# Nanobody variants against very short patch repair endonuclease

Target, an archaeal very short patch repair endonuclease: MVSRSPPASSPAVRKVMQGNKSKDTTPELHLRYALREAGFPGYRLHWRISDEEGRYVCRPDISYPGRKLAIFVHGCFWHRCQKCNLPMPKTNQEYWKDKFTRNQIRDSRKRSEIERLGWKVLVIWECELKNLQMDELVRSIPT

Starting nanobody, numbered sequentially along its chain: EVQLVESGGGVVQPGGSLRLSCVASRITFYLGGMAWYRQTPGNQRDWLATISIFGRANYADSVKGRFTVSRDNAKNTVYLQMNSLRPEDTALYYCRDDAYGYWGQGTLVTVSS

All structures and effects described here are computed predictions, not measurements.

## CDR1 and CDR2

The prediction for Y30W and L31F in CDR1, with F54Y and R56M in CDR2, is impaired binding relative to the starting nanobody, which remains the reference. In that reference, L31 pairs its backbone with target V121 and V123, F54 lies against target I124, L132 and L137, and R56 forms a salt bridge with target E136. Methionine cannot form that bridge, but the candidate has no reliable pose to confirm a cause.

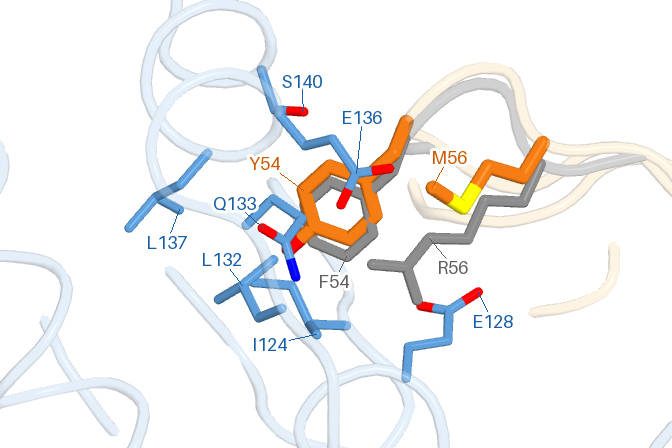
F54Y and R56M overlaid on the reference pose near target I124, L132 and E136, with old side chains gray, new ones orange and target residues blue. Throughout, dashed lines are the polar contacts of just the one model drawn; the text goes by what most predictions agree on, which may be fewer bonds.

## CDR3 and the target helix around S108

Taken alone, the G101I variant is expected to bind far more tightly than the reference. Glycine at this CDR3 position makes no steady contact, whereas isoleucine rests against target Q104 and I105 and hydrogen-bonds through its backbone to target S108. The branched side chain probably covers exposed helix surface while restraining the loop. This candidate becomes the reference.

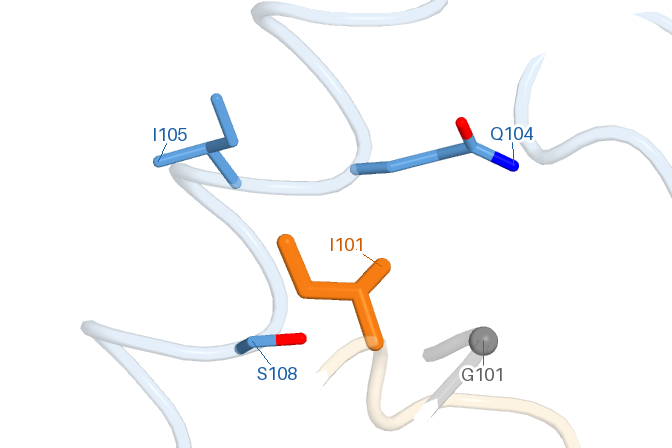
G101I beside target Q104, I105 and S108.

## Polar contacts and packing across the loops

Introducing G32N in CDR1 and R56Y in CDR2 gives a predicted decline in binding. N32 gains a hydrogen bond to target R111. Y56 still reaches target E136, but trades the salt bridge for a hydrogen bond and gives up arginine's bonds to the backbone of target E128, K130 and N131. That loss may outweigh the gain, and the pair is not kept.

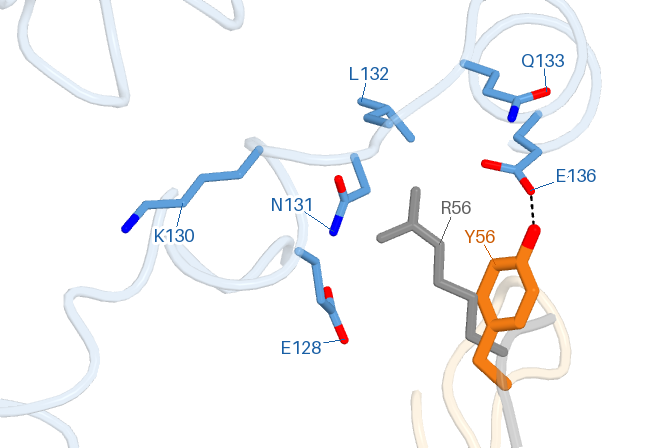
R56Y beside target E128, K130, N131 and E136.

With T28Y in CDR1 and D98W in CDR3, modelled binding is much weaker than in the reference. Position 28 only grazes the target with either residue. W98 keeps aspartate's contact with target W125 but replaces the salt bridge to target K83 with simple packing, and Y100 loses its hydrogen bond to target S112. Added bulk appears to be a poor substitute for these polar contacts.

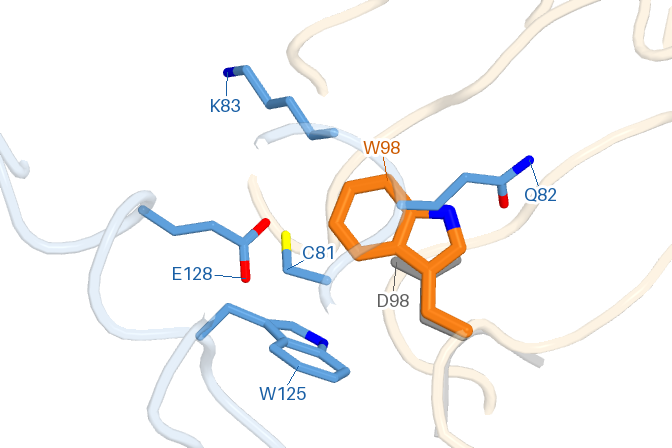
D98W beside target K83, W125 and E128.

Incorporating Y30W, F54L, D98K and Y100F, spread over all three loops, is predicted to reduce affinity sharply. Lysine puts a positive charge where D98 pairs with target K83, phenylalanine lacks the hydroxyl that Y100 offers target S112, and leucine is smaller than the F54 ring. Any of these could matter, but the new contacts cannot be reliably modelled.

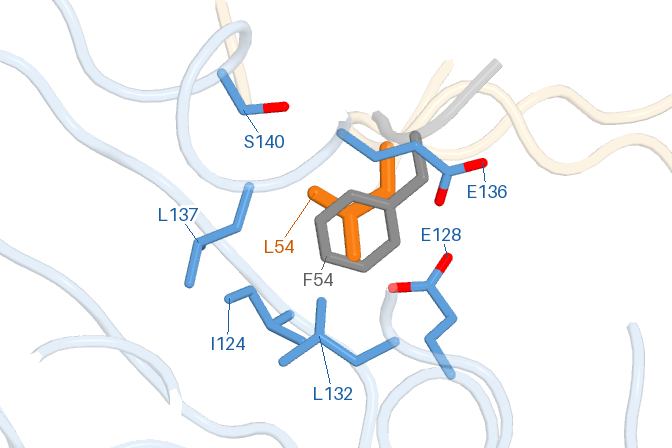
F54L beside target I124, L132 and L137.

The computed result for F29R, F54N, Y100L and I101Y is greatly impaired binding. In the reference, F29 of CDR1 lies against target R111 and E115, while Y100 and I101 engage the same helix. Asparagine would also present a small polar group to the largely hydrophobic surface under F54. The candidate's pose is uncertain, and the effects cannot be separated.

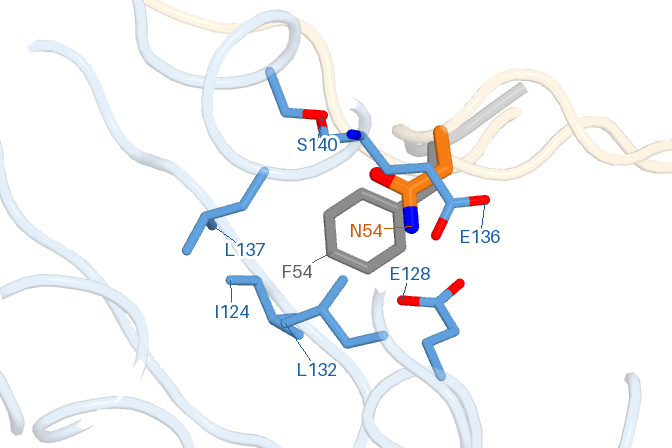
F54N overlaid on the reference pose near target I124, L132 and L137.

The variant carrying F29Y, Y30F, I53L and Y100R is expected to bind far less tightly than the reference. In CDR2, L53 extends isoleucine's contact with target L122 to target I124 and S140, but positions 29 and 30 largely disengage. R100 loses tyrosine's hydrogen bond to target S112 and sits near the like-charged target R111, while I101 loses its bond to target S108. Repulsion may be unsettling CDR3.

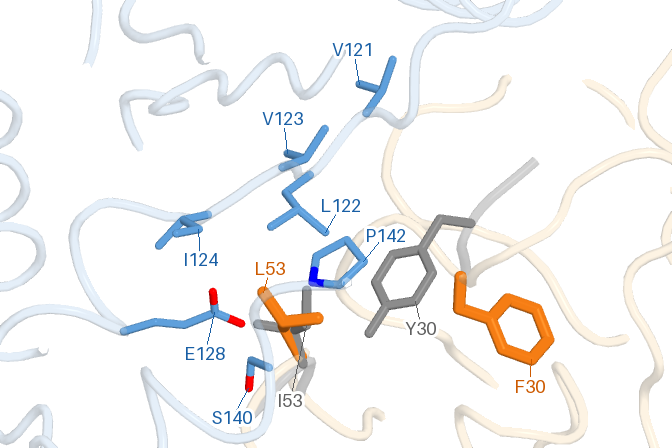
I53L and Y30F beside target L122, I124, S140 and P142.

Introducing I27V, F54G, I101P and Y102G brings a steep decline in predicted binding. I27 in CDR1 has no steady contact to lose, but the glycines remove the F54 ring and the Y102 ring that rests on target S108. Proline also constrains the CDR3 backbone and removes its amide hydrogen at position 101. These are plausible causes only, since no dependable pose emerges.

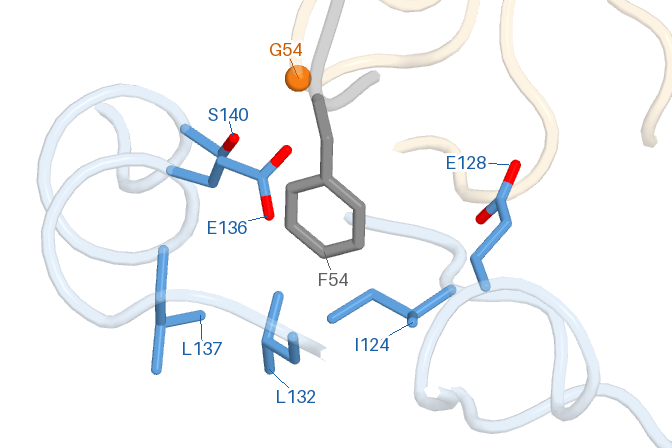
F54G overlaid on the reference pose near target I124, L132 and E136.

With T28E and Y30T in CDR1, N58S in CDR2 and D97R in CDR3, computed binding is stronger than in the reference. E28 settles against target K120, which threonine only brushes, and S58 gains contact with target K83. T30 gives up tyrosine's contacts, and R97 loses aspartate's salt bridge to target R111, which now hydrogen-bonds to the backbone of binder A99. Y100 also gains contact with target E115, and Y102 a hydrogen bond to target S112. A better seating of CDR3 may contribute, though no replacement is isolated. All four are carried forward.

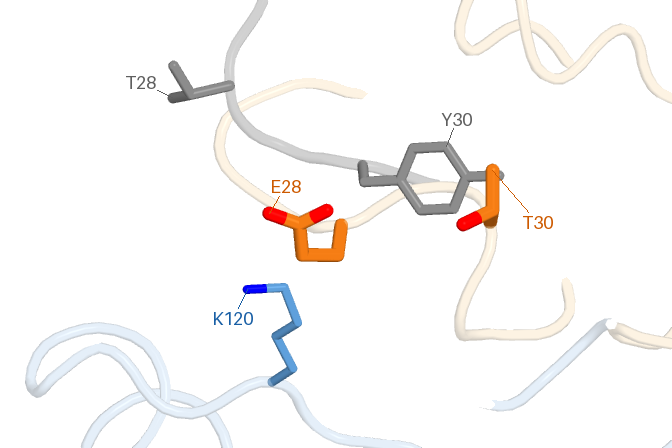
Y30T and T28E with target K120, the earlier binder overlaid on the new pose.

Incorporating E28W, F54H, D98V and A99S is expected to reduce affinity greatly. The replacements remove the acid beside target K120, make the ring at position 54 more polar, and eliminate the carboxylate next to target W125. Serine could in principle keep the A99 backbone bond to target R111, but the candidate cannot be placed with confidence.

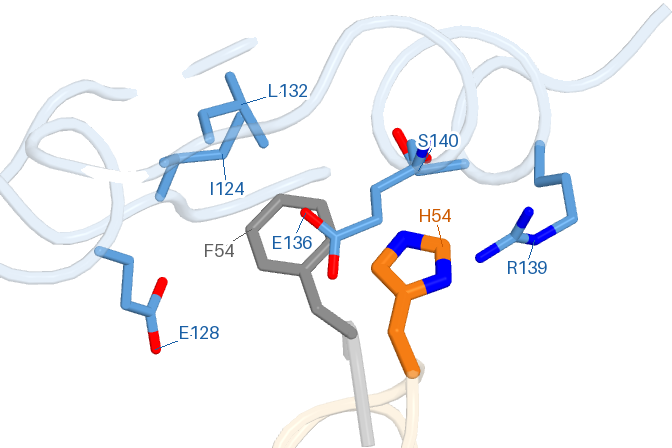
F54H overlaid on the reference pose near target E128, L132 and E136.

## CDR1 and the target's C-terminal end

The prediction for T30F with G32N is improved binding. Where threonine makes no steady contact, F30 lies against target P142, a common pairing of aromatic ring and proline. Position 32 has no steady contact before or after. In CDR3, R97 gains a salt bridge with target E115 as Y100 stops packing against it. The new ring contact is a plausible contributor, although N32 could act through loop shape. Both replacements enter the reference.

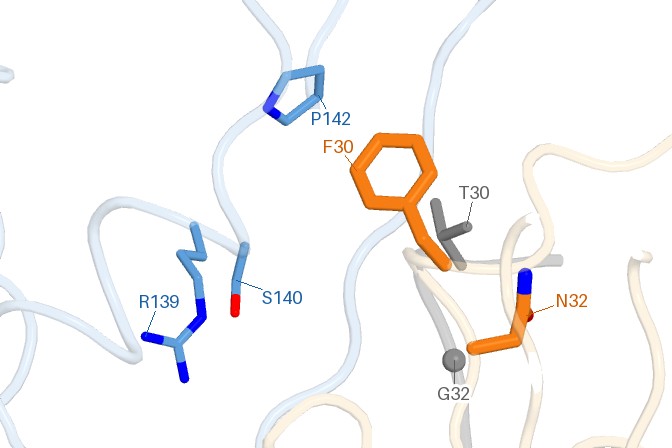
T30F and G32N with target R139, S140 and P142.

## CDR3 and CDR1 along the target's helix and strand

Introducing A99L in CDR3 produces a decline in modelled binding. Leucine reaches target H74, V123 and W125, but the backbone hydrogen bond to target R111 disappears, as does the bond from Y102 to target S112. The larger side chain seems to gain packing at the cost of shifting the loop against the helix. A99 is retained.

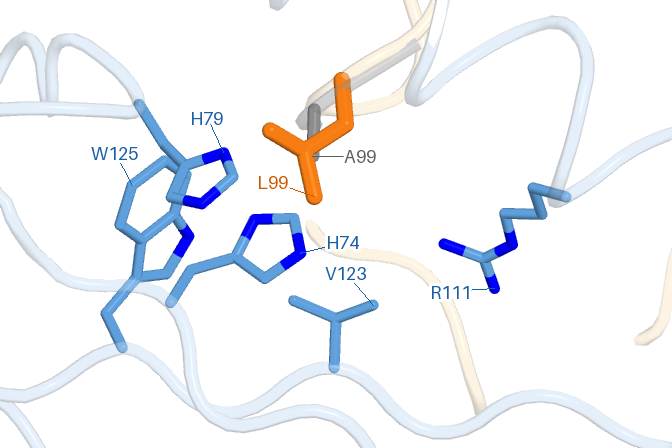
A99L beside target H74, R111, V123 and W125.

In the variant with A99F and Y100R, predicted binding is much weaker than in the reference. F99 makes the same exchange as leucine, reaching target H74, V123 and W125 while losing the bond to target R111. R100 turns tyrosine's hydrogen bond with target E115 into a salt bridge, yet W47 and T50 lose contact with target K83. Local gains may again disturb the wider fit.

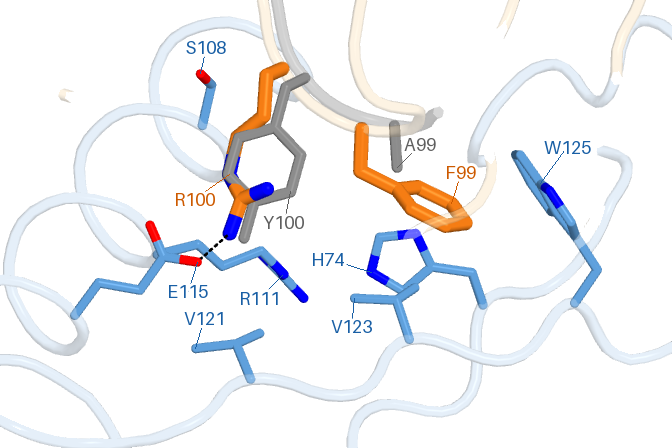
Y100R and A99F beside target H74, R111, E115 and W125.

Incorporating F30L, I53L, Y100R and I101G is computed to reduce affinity markedly. The candidate lacks the rings that meet target P142 and R111, and reshapes the side chain on target L122. Glycine also removes the isoleucine that covers target Q104, I105 and S108, reversing a replacement that is favorable on its own. That reversal probably contributes, although the resulting pose is unresolved.

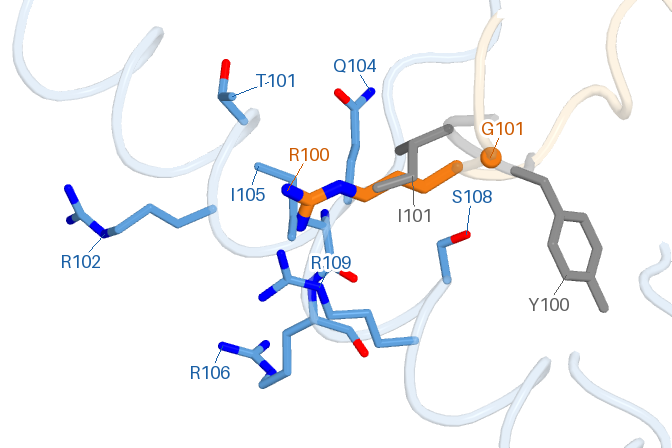
Y100R and I101G overlaid on the reference pose near target Q104, I105 and S108.

The variant combining E28G and Y100R is expected to bind far less tightly than the reference. G28 retains little of glutamate's contact with target K120. R100 forms a salt bridge with target E115 but lacks tyrosine's packing against target R111. N32 gains hydrogen bonds to the backbone of target V121 and V123, while L31 leaves target K120 and P142, suggesting a shift of CDR1 that does not repay the losses.

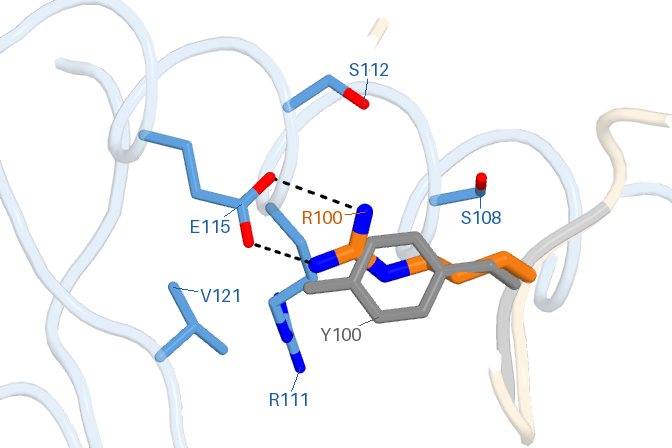
Y100R beside target S108, R111 and E115.

Introducing L31F and Y100H leads to a large predicted decline in binding. F31 keeps leucine's contacts with target K120 and P142 but misses target L122. H100 only skims the helix that tyrosine engages through target R111 and E115, and the neighboring hydrogen bonds from A99 and Y102 are lost. Histidine may be too short to stand in for tyrosine, though its share of the effect is unknown.

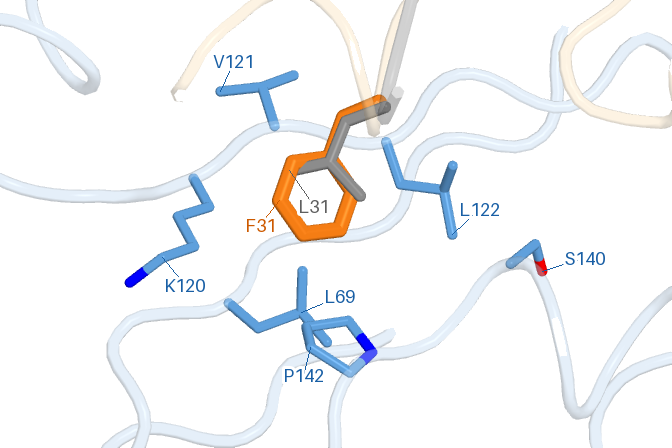
L31F beside target K120, L122 and P142.

## The surface around target W125 and E128

The modelled result for S52M in CDR2 with R97Y in CDR3 is severely impaired binding. Methionine presses against target E128, which serine hardly reaches, but I53, F54 and R56 lose interactions with target L122, E128 and N131, respectively. Y97 also forfeits the salt bridge to target E115. Crowding of CDR2 and the missing charge pair could both contribute.

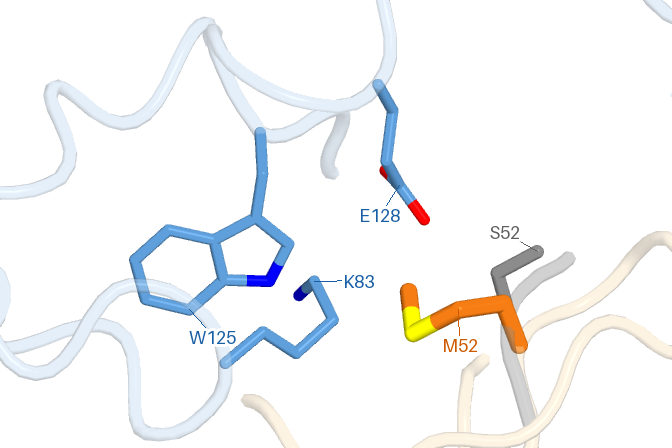
S52M beside target K83, W125 and E128.

Taken alone, the D98V variant is predicted to bind less tightly than the reference. Valine preserves this CDR3 position's packing against target W125 and removes a negative charge near target E128. However, it loses the hydrogen bond to target W125, and binder W47 and T50 part from target K83. Aspartate's polar contact appears to be worth more than relief from the nearby like charge, and D98 stays.

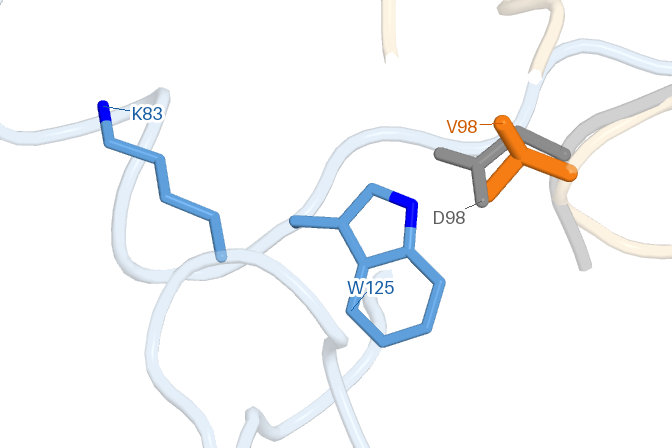
D98V beside target K83 and W125.

## The whole interface

The best design carries T28E, Y30F (by way of threonine), G32N, N58S, D97R and G101I. It has a confidently modelled interface and is predicted to bind far more tightly than the starting nanobody.

Final sequence: EVQLVESGGGVVQPGGSLRLSCVASRIEFFLNGMAWYRQTPGNQRDWLATISIFGRASYADSVKGRFTVSRDNAKNTVYLQMNSLRPEDTALYYCRRDAYIYWGQGTLVTVSS

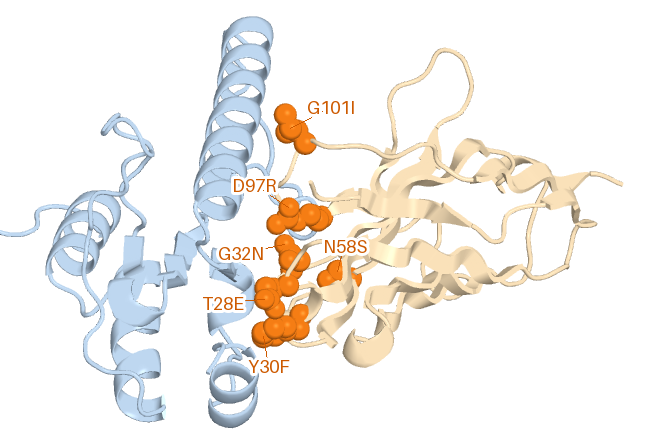
The final complex, with the target pale blue, the binder pale orange and side chains that differ from the start as orange spheres.

The predictions favor a CDR3 that lies closely along the target helix from Q104 to E115. The clearest evidence is for a branched hydrophobic isoleucine at 101, a small alanine at 99 and a hydrogen-bonding aspartate at 98, each supported by a single replacement. Y100 and Y102 add packing and hydrogen bonds along the helix, and R97 pairs with target E115.

Elsewhere the preferences are inferred from combined replacements and are less certain. In CDR2, they point to phenylalanine at 54 against target I124 and L132, and arginine at 56 opposite target E136. In CDR1, they point to glutamate at 28 beside target K120, phenylalanine at 30 on target P142, and leucine at 31 on target L122. Framework W47, with T50 and S58, covers target K83.

The predictions disfavor added bulk at 99 and possibly at 52, and every candidate that replaces F54, R56, D98, Y100 or I101 fares worse than its reference. They give little support to gaining an extra contact or salt bridge at the expense of the hydrogen bonds and packing already in place.